Minibinder design against a Marivita hallyeonensis polymer-forming protein

The target was a polymer-forming protein from Marivita hallyeonensis, possibly a single domain of it.

Target sequence: MMNEKIEGDCILNSDEKITGLVVGSLTIPTGVHCELNGTVTSDVIAELGATVAINGTVGGNLISSGAEVDVRGVISGKIIDKSDTMSVRVHSGAVVSGERKP

The site was a surface of short strands and loops, rich in glycine, threonine, asparagine and valine, with a few charged residues. The binder, an 89-residue helical protein, met it through helices 3 and 4 and nearby loops.

Starting binder: MKYSEEFIKEFEKALKELEKEVKKVRKTGKVKIKKLLKRLKKILKESGLQNQYLDSLNEVAQGDSPEEIKEAASESLKILIKAIKKQNQ

The predicted pose of the binder on its target:
Amino acid sequence: MMNEKIEGDCILNSDEKITGLVVGSLTIPTGVHCELNGTVTSDVIAELGATVAINGTVGGNLISSGAEVDVRGVISGKIIDKSDTMSVRVHSGAVVSGERKP
Amino acid sequence: MKYSEEFIKEFEKALKELEKEVKKVRKTGKVKIKKLLKRLKKILKESGLQNQYLDSLNEVAQGDSPEEIKEAASESLKILIKAIKKQNQ
Repeated sequence: MMNEKIEGDCILNSDEKITGLVVGSLTIPTGVHCELNGTVTSDVIAELGATVAINGTVGGNLISSGAEVDVRGVISGKIIDKSDTMSVRVHSGAVVSGERKP
Repeated sequence: MKYSEEFIKEFEKALKELEKEVKKVRKTGKVKIKKLLKRLKKILKESGLQNQYLDSLNEVAQGDSPEEIKEAASESLKILIKAIKKQNQ
């Protein structure tokens, strides 16, 4: 569980529940499961084979290369899904202010 | 989805108070942060905003959350109101 303030880009190396603040981007690598309940002020980057639940807030874009992503919180930027699988789900009640591609 | 101007006005007022208290590192400010977070959560719930974001705010509203967690909540709420204003355009 990460409940700290991290200044700079963060790349996970194991499954994490994030409750703190990342002032930068967050990368979830292949095979990593992340539950984001805190805040990332820039992008969230989810690599192929990652599993991500976004219950908190993303100040930038959500960029997925084929990750399984569930969005229930807030994304201020765009959702960019680089895969054809449409594995990024935006649930009822989520706030996504940018355009989605696709 | 559009939100009323009354909602936005109430939200921004409470958020500015929260931001002010988060910047103060004092015992009294800690108590006010918890109350302000609960007020903001109530405003969001009454607007129909859905449960997972509110659940995340519940973790922050606990009085013994670290300062970093409360700062994260303040940043989260600022991002939310900017997103809401964009949707209302």

All structures and effects on binding described here came from a prediction model, and none from a laboratory test. Each trial made substitutions in the best binder so far, called the reference, and was compared with it.

Trial 1. The substitutions were Tyr53→Ser in helix 3 and Asp64→Met in a loop. Tyr53 had rested against target Val74, while Asp64 had no steady contact. The takeaway for this pair was that predicted binding improved, and both were carried forward. Ser53 formed a backbone-to-backbone hydrogen bond with target Asn37, hydrogen-bonded to Thr57 and lay against Gly38. Met64 reached target Asn3 and Glu4. Binder Gln50 and Asn51 gained hydrogen bonds to target Gly93 and Thr57, respectively, though binder Glu59 lost its salt bridge to target Lys17. The small serine probably let the backbones approach, and methionine may have suited Glu4 better than a like-charged aspartate, but their shares could not be separated.

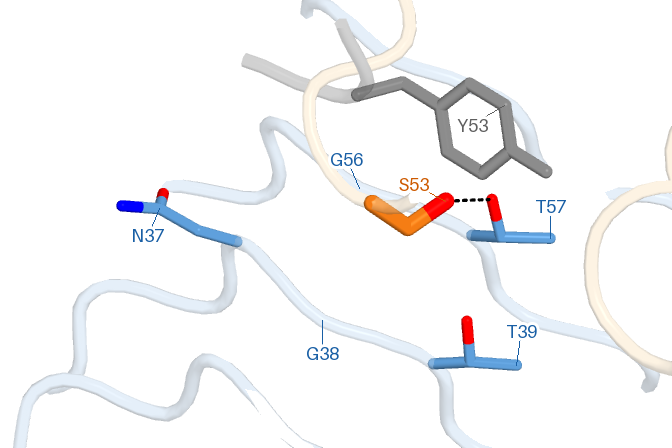
Tyr53→Ser near target Asn37, Gly38 and Thr57, with the old binder laid onto the new pose, the old side chain gray, the new one orange and target residues blue. Each close-up shows one of several predicted models, with close polar atoms joined by dashes; the discussion ignores those that don't recur across predictions.

Trial 2. Gly48→Phe changed a loop residue that had grazed target Gly93. Ala83→Pro changed a helix 4 residue that had touched target Ser76 and made a backbone hydrogen bond to Ser97. For this variant, the predicted strength of binding shrank sharply, and the reference stood. The model could not place it on the target with confidence. Proline lacks the amide hydrogen a helix needs, and phenylalanine cannot adopt all of glycine's loop conformations, so either could have distorted the binder.

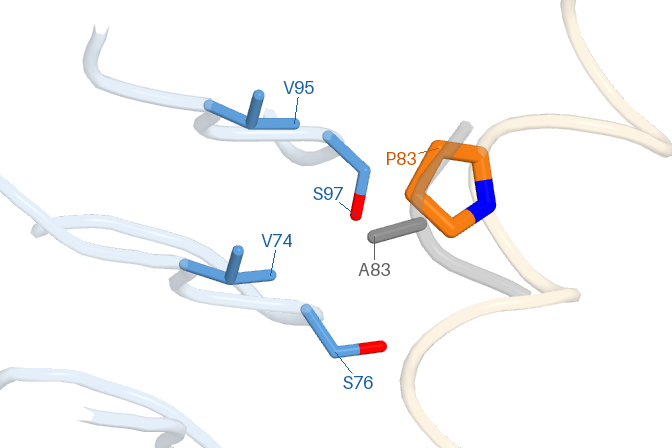
Ala83→Pro with target Val74, Ser76, Val95 and Ser97.

Trial 3. Gln52→Val and Ser56→Asp both fell in helix 3. Gln52 had lain against target Asn37 and Asn55, sharing a backbone hydrogen bond with the latter, and Ser56 had brushed target Thr19 and Asn37. Given these substitutions, the model expected greatly diminished binding, and neither was kept. No reliable pose emerged. Valine, which branches next to the backbone, may have disturbed the pairing with Asn55, or aspartate may have brought a charge into a tight space.

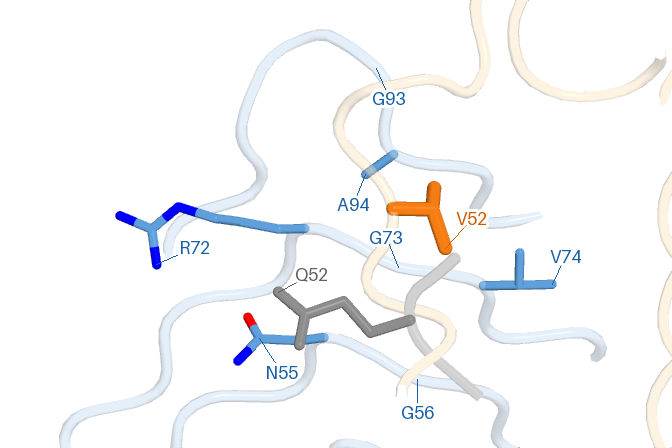
Gln52→Val near target Asn55, Gly56 and Arg72, with the variant laid onto the earlier design's pose.

Trial 4. Ala72→Leu and Ile84→Phe were made in helix 4. Ala72 had touched target Leu21, and Ile84 had no lasting contact. In this variant, the modelled bond with the target was about as strong as in the reference, which was retained. Leu72 still met Leu21, and Phe84 stayed out of the interface. Binder Ser76 moved its hydrogen bond from target Thr57 to Thr39, while binder Ser53 and Met64 lost touch with target Gly38 and Glu4, respectively. The extra bulk seemed to rearrange contacts without net benefit.

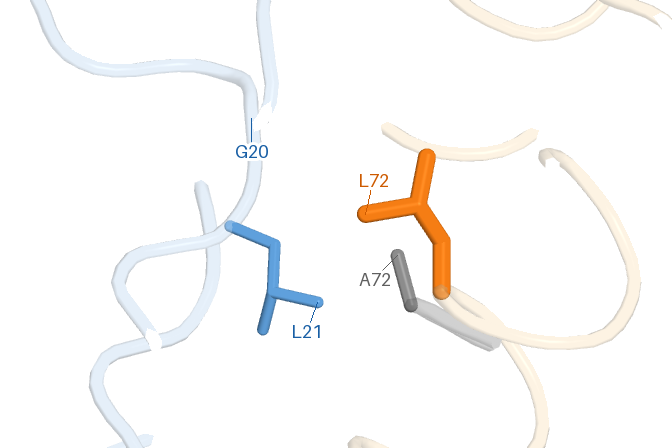
Ala72→Leu with target Gly20 and Leu21.

Trial 5. Ile79→Arg and Lys82→Val were also in helix 4. Ile79 had packed against target Thr57 and Gly59, while Lys82 had only skimmed target Ser76. Here the pair lowered predicted binding severely and was discarded. The complex had no dependable arrangement. A long, charged arginine was plausibly a poor replacement for isoleucine on this small uncharged patch, although valine's weak preference for helices could also have mattered.

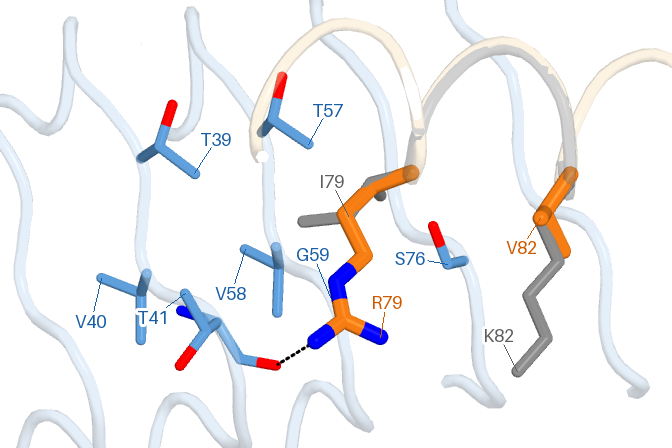
Ile79→Arg and Lys82→Val with target Thr57, Gly59 and Ser76.

Trial 6. Gln52→Leu replaced the binder's contact with target Asn37 and Asn55, and Ile79→Pro replaced its contact with target Thr57 and Gly59. The takeaway was that predicted binding deteriorated badly, leaving the reference in place. The model settled on no trustworthy pose. Proline probably bent helix 4 while removing the isoleucine's packing, so the result said little about leucine at position 52.

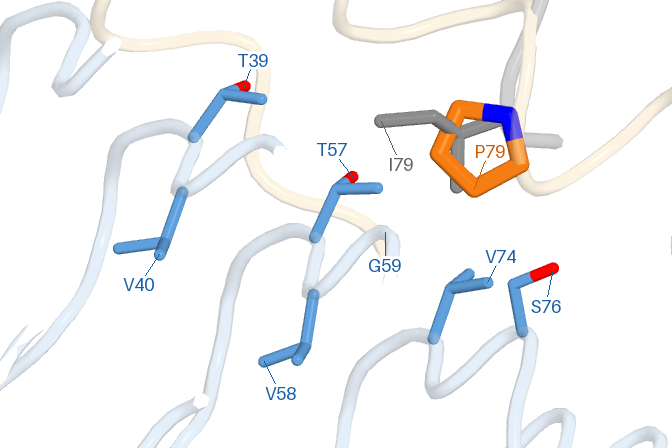
Ile79→Pro with target Thr57, Val58 and Gly59.

Trial 7. Glu68→Lys and Leu80→Glu altered charges on helix 4. Glu68 had lain against target Lys5, and Leu80 against target Val74. For this variant, the computed strength of binding fell steeply, and it was dropped. Its position on the target was uncertain. Lys68 would have put a positive charge beside Lys5, and Glu80 a negative one against a nonpolar valine, so either mismatch could have been responsible.

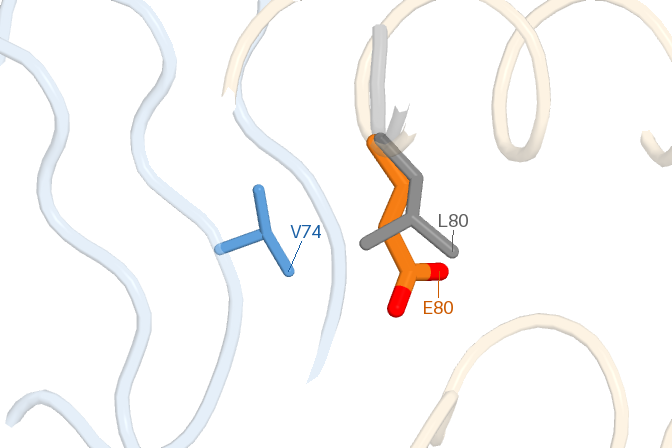
Leu80→Glu with target Val74.

Trial 8. Gln52→Lys was combined with Ala72→Leu. Gln52 had engaged target Asn37 and Asn55, and Ala72 target Leu21. Given this pair, the model expected essentially unaltered binding, and the reference stayed. Lys52 preserved the glutamine's contacts, including the backbone hydrogen bond, suggesting that another long, unbranched polar side chain could serve. Leu72 spread over target Gly20, Leu21 and Thr39. As in trial 4, binder Ser76 switched from target Thr57 to Thr39 and binder Ser53 left target Gly38, so the broader packing may have been offset elsewhere.

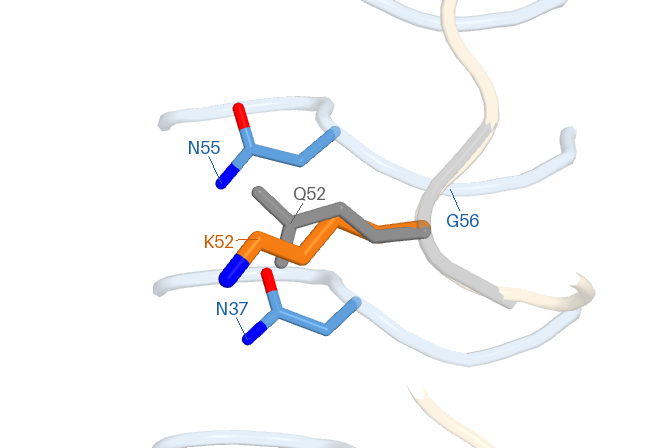
Gln52→Lys with target Asn37, Asn55 and Gly56.

Trial 9. The substitutions were Lys24→Thr in helix 1 and Val60→Ala in helix 3. Lys24 had no steady target contact, and Val60 had only grazed target Asn3 and Thr19. In this variant, the predicted bond with the target was stronger than in the reference, which it replaced. Thr24 remained outside the interface, but Ala60 settled against Asn3 and Thr19. Binder Ser56 gained a hydrogen bond to the backbone of target Thr19, and binder Ser53 reached target Gly56. The smaller alanine likely let helix 3 sit closer, though an indirect effect of Thr24 could not be excluded.

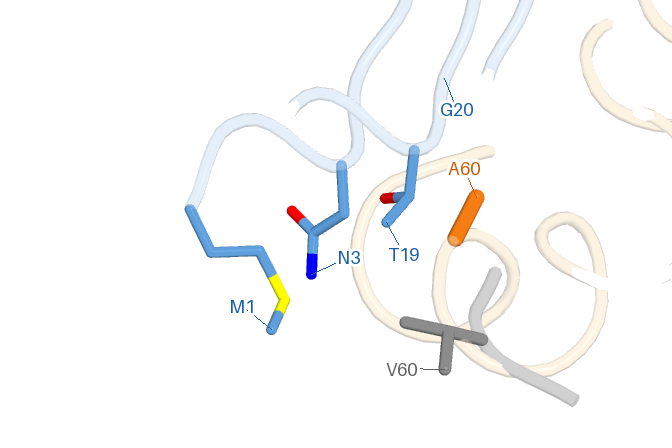
Val60→Ala with target Asn3, Thr19 and Gly20.

Trial 10. Ile43→Val in helix 2 and Lys70→Leu in helix 4 changed residues with no regular target contact. Here the pair raised predicted binding, and both entered the reference. Neither new residue engaged the target, so the contacts did not explain the gain. An effect on the binder's own fold was possible.

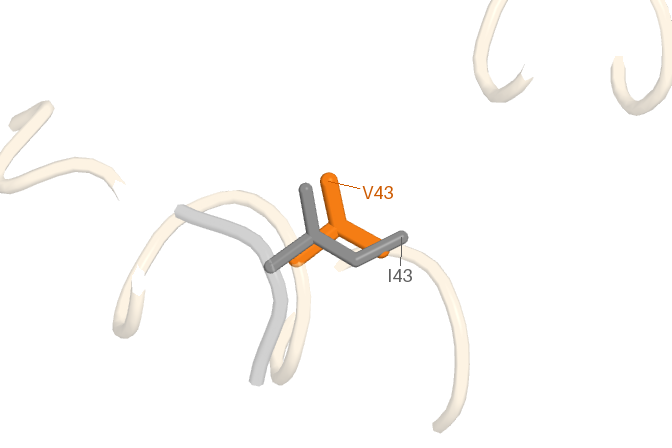
Ile43→Val, with no target residue close enough to be drawn.

Trial 11. Gln50→Asn was paired with Gln52→Val. The glutamines had formed backbone hydrogen bonds with target Gly93 and Asn55, respectively, and Gln52 had also touched target Asn37. The takeaway was that modelled binding deteriorated greatly, and both were rejected. Asn50 held no steady contact, and Val52 merely brushed target Val74. Binder Asn51 and Ser53 also lost their hydrogen bonds to target Thr57 and Asn37, respectively. Helix 4 picked up contacts, including binder Ile79 with target Val58, but these apparently could not make up for the disrupted polar segment.

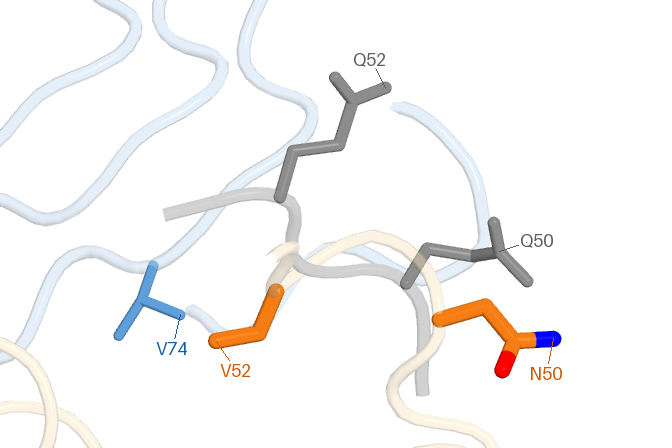
Gln50→Asn and Gln52→Val with target Val74, the old binder laid onto the new pose.

Trial 12. Gln50→Glu changed the loop residue bonded to target Gly93, and Glu75→Pro changed a helix 4 residue resting on target Thr41. For this variant, the expected strength of binding shrank drastically, and it was set aside. No convincing complex was predicted. A proline in mid-helix was a likely cause, but the new charge near Gly93 might have contributed.

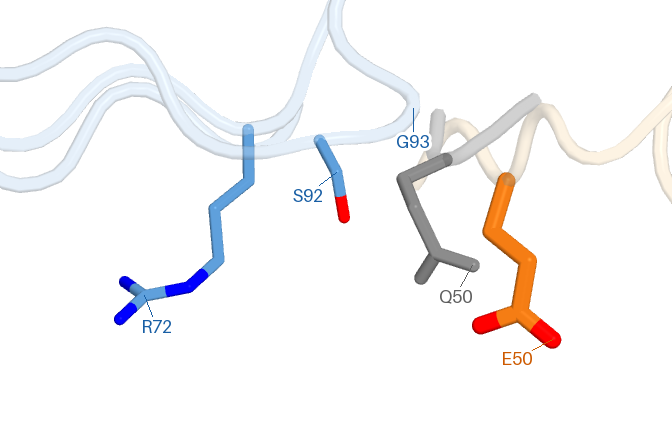
Gln50→Glu with target Arg72, Ser92 and Gly93.

Trial 13. Ala60→Lys came with Leu80→Ala. Ala60 had sat against target Asn3 and Thr19, while Leu80 by then only brushed target Val74. Given this pair, the model expected much diminished binding, and the reference was unchanged. Neither new residue kept a steady contact. Binder Glu59 lost the salt bridge it had regained with target Lys17, and binder Gln50 lost its bond to target Gly93. Lysine was probably too large for the space alanine had filled, though shortening Leu80 may also have loosened the binder.

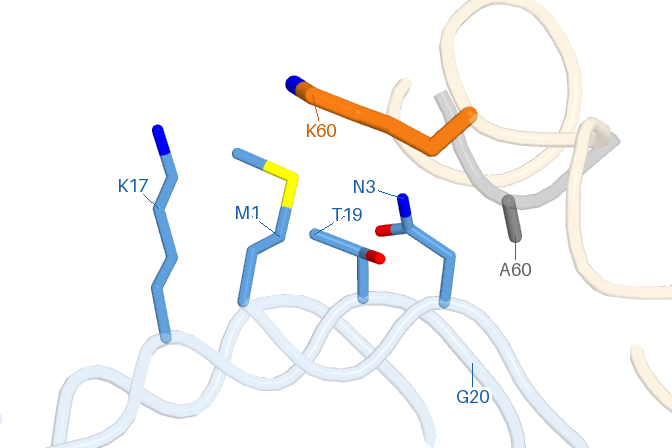
Ala60→Lys with target Asn3, Lys17 and Thr19.

Trial 14. Ala60→Val restored the starting residue where alanine had met target Asn3 and Thr19, and Glu68→Ile replaced a contact with target Lys5. In this variant, the computed bond with the target was far weaker than in the reference, so neither was adopted. Val60 had no stable contact, and Ile68 lay against target Glu4 instead. Binder Ser53 and Ser56 lost their hydrogen bonds to target Thr57 and Thr19, respectively, though binder Ala72 gained one to target Thr39. This fitted a need for a small residue at position 60, but removing the acid near Lys5 could also have hurt.

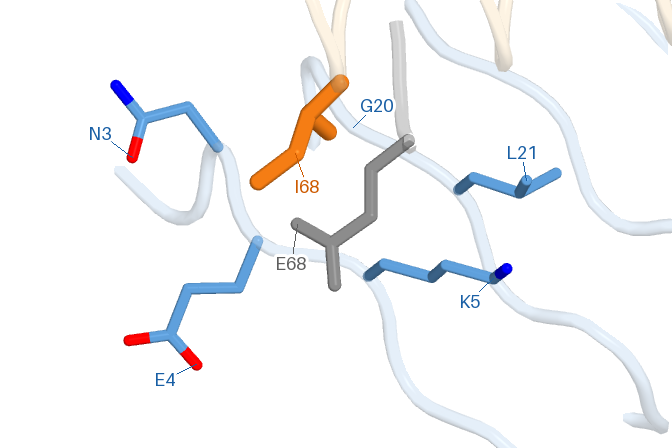
Glu68→Ile with target Asn3, Glu4 and Lys5.

Trial 15. Leu49→Phe changed a loop residue lying on target Val95. Glu71→Met changed a helix 4 residue that had touched target Leu21 and formed a salt bridge with Lys5, despite the like-charged Glu7 nearby. Here the pair lowered predicted binding heavily and was not kept. Phe49 still met Val95, but Met71 hardly reached Lys5, and binder Gln50 came away from target Gly93. Losing the salt bridge probably cost more than any relief from Glu7, and the larger ring may have shifted the loop.

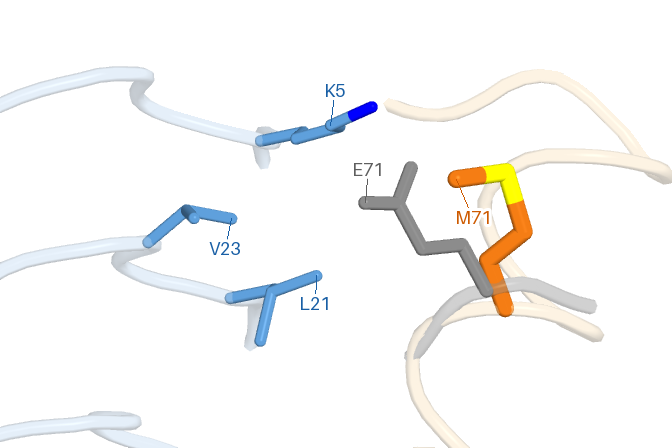
Glu71→Met with target Lys5, Leu21 and Val23.

Trial 16. Glu59→Lys in helix 3 accompanied Gln87→Glu in helix 4. Glu59 had touched target Thr19 and formed a salt bridge with Lys17, while Gln87 had touched target Val95 and hydrogen-bonded to the Val96 backbone. The takeaway was that predicted binding held about steady, and the reference remained. Lys59 only grazed target Asn3, and Glu87 kept the Val95 contact without the hydrogen bond. Both polar interactions therefore appeared dispensable.

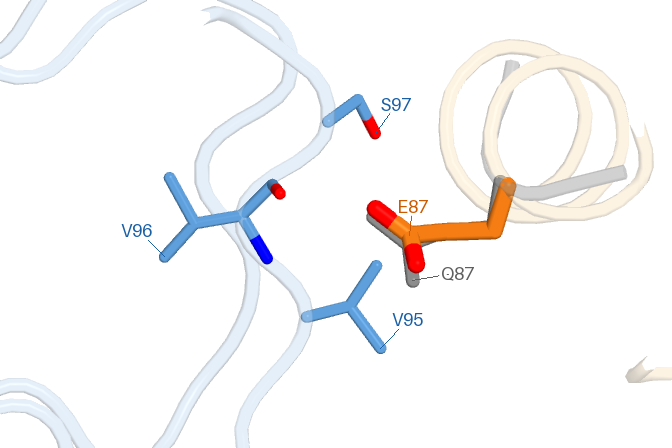
Gln87→Glu with target Val95, Val96 and Ser97.

The best design came from trial 10 and carried Lys24→Thr, Ile43→Val, Tyr53→Ser, Val60→Ala, Asp64→Met and Lys70→Leu. It was predicted to bind far better than the starting binder, with a confidently modelled interface.

Final binder: MKYSEEFIKEFEKALKELEKEVKTVRKTGKVKIKKLLKRLKKVLKESGLQNQSLDSLNEAAQGMSPEEILEAASESLKILIKAIKKQNQ

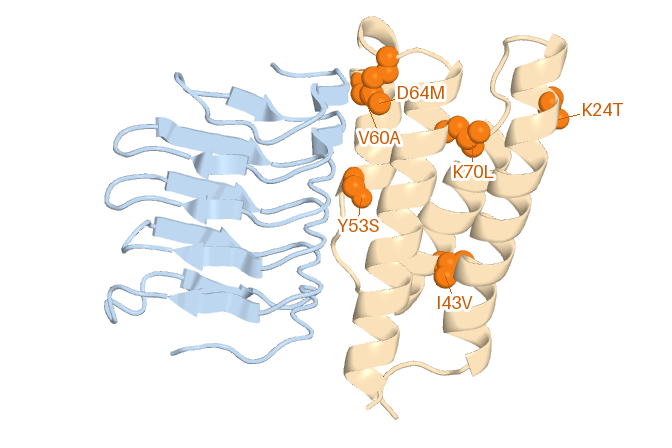
The whole final complex, with the target pale blue, the binder pale orange and side chains that differ from the start as orange spheres.

Overall, the predictions favored a close, hydrogen-bonded fit of binder residues 50 to 53 against target Gly93, Thr57, Asn55 and Asn37. That meant glutamine at binder position 50, asparagine at 51, a long polar glutamine or lysine at 52, and small residues along helix 3: Ser53, Ser56 and Ala60. They also favored binder Met64 by target Asn3 and Glu4, binder Glu68 and Glu71 beside target Lys5, and nonpolar binder Leu49, Ile79 and Leu80 near target Val95, Thr57 and Val74, respectively. Binder positions 59, 72, 84 and 87 tolerated the changes tried.

The predictions argued against prolines in helix 4, valine at binder position 52, anything larger than alanine at 60, charges at 79 or 80, and loss of the acids facing target Lys5. Because every trial paired its substitutions, these preferences for individual positions remained inferences.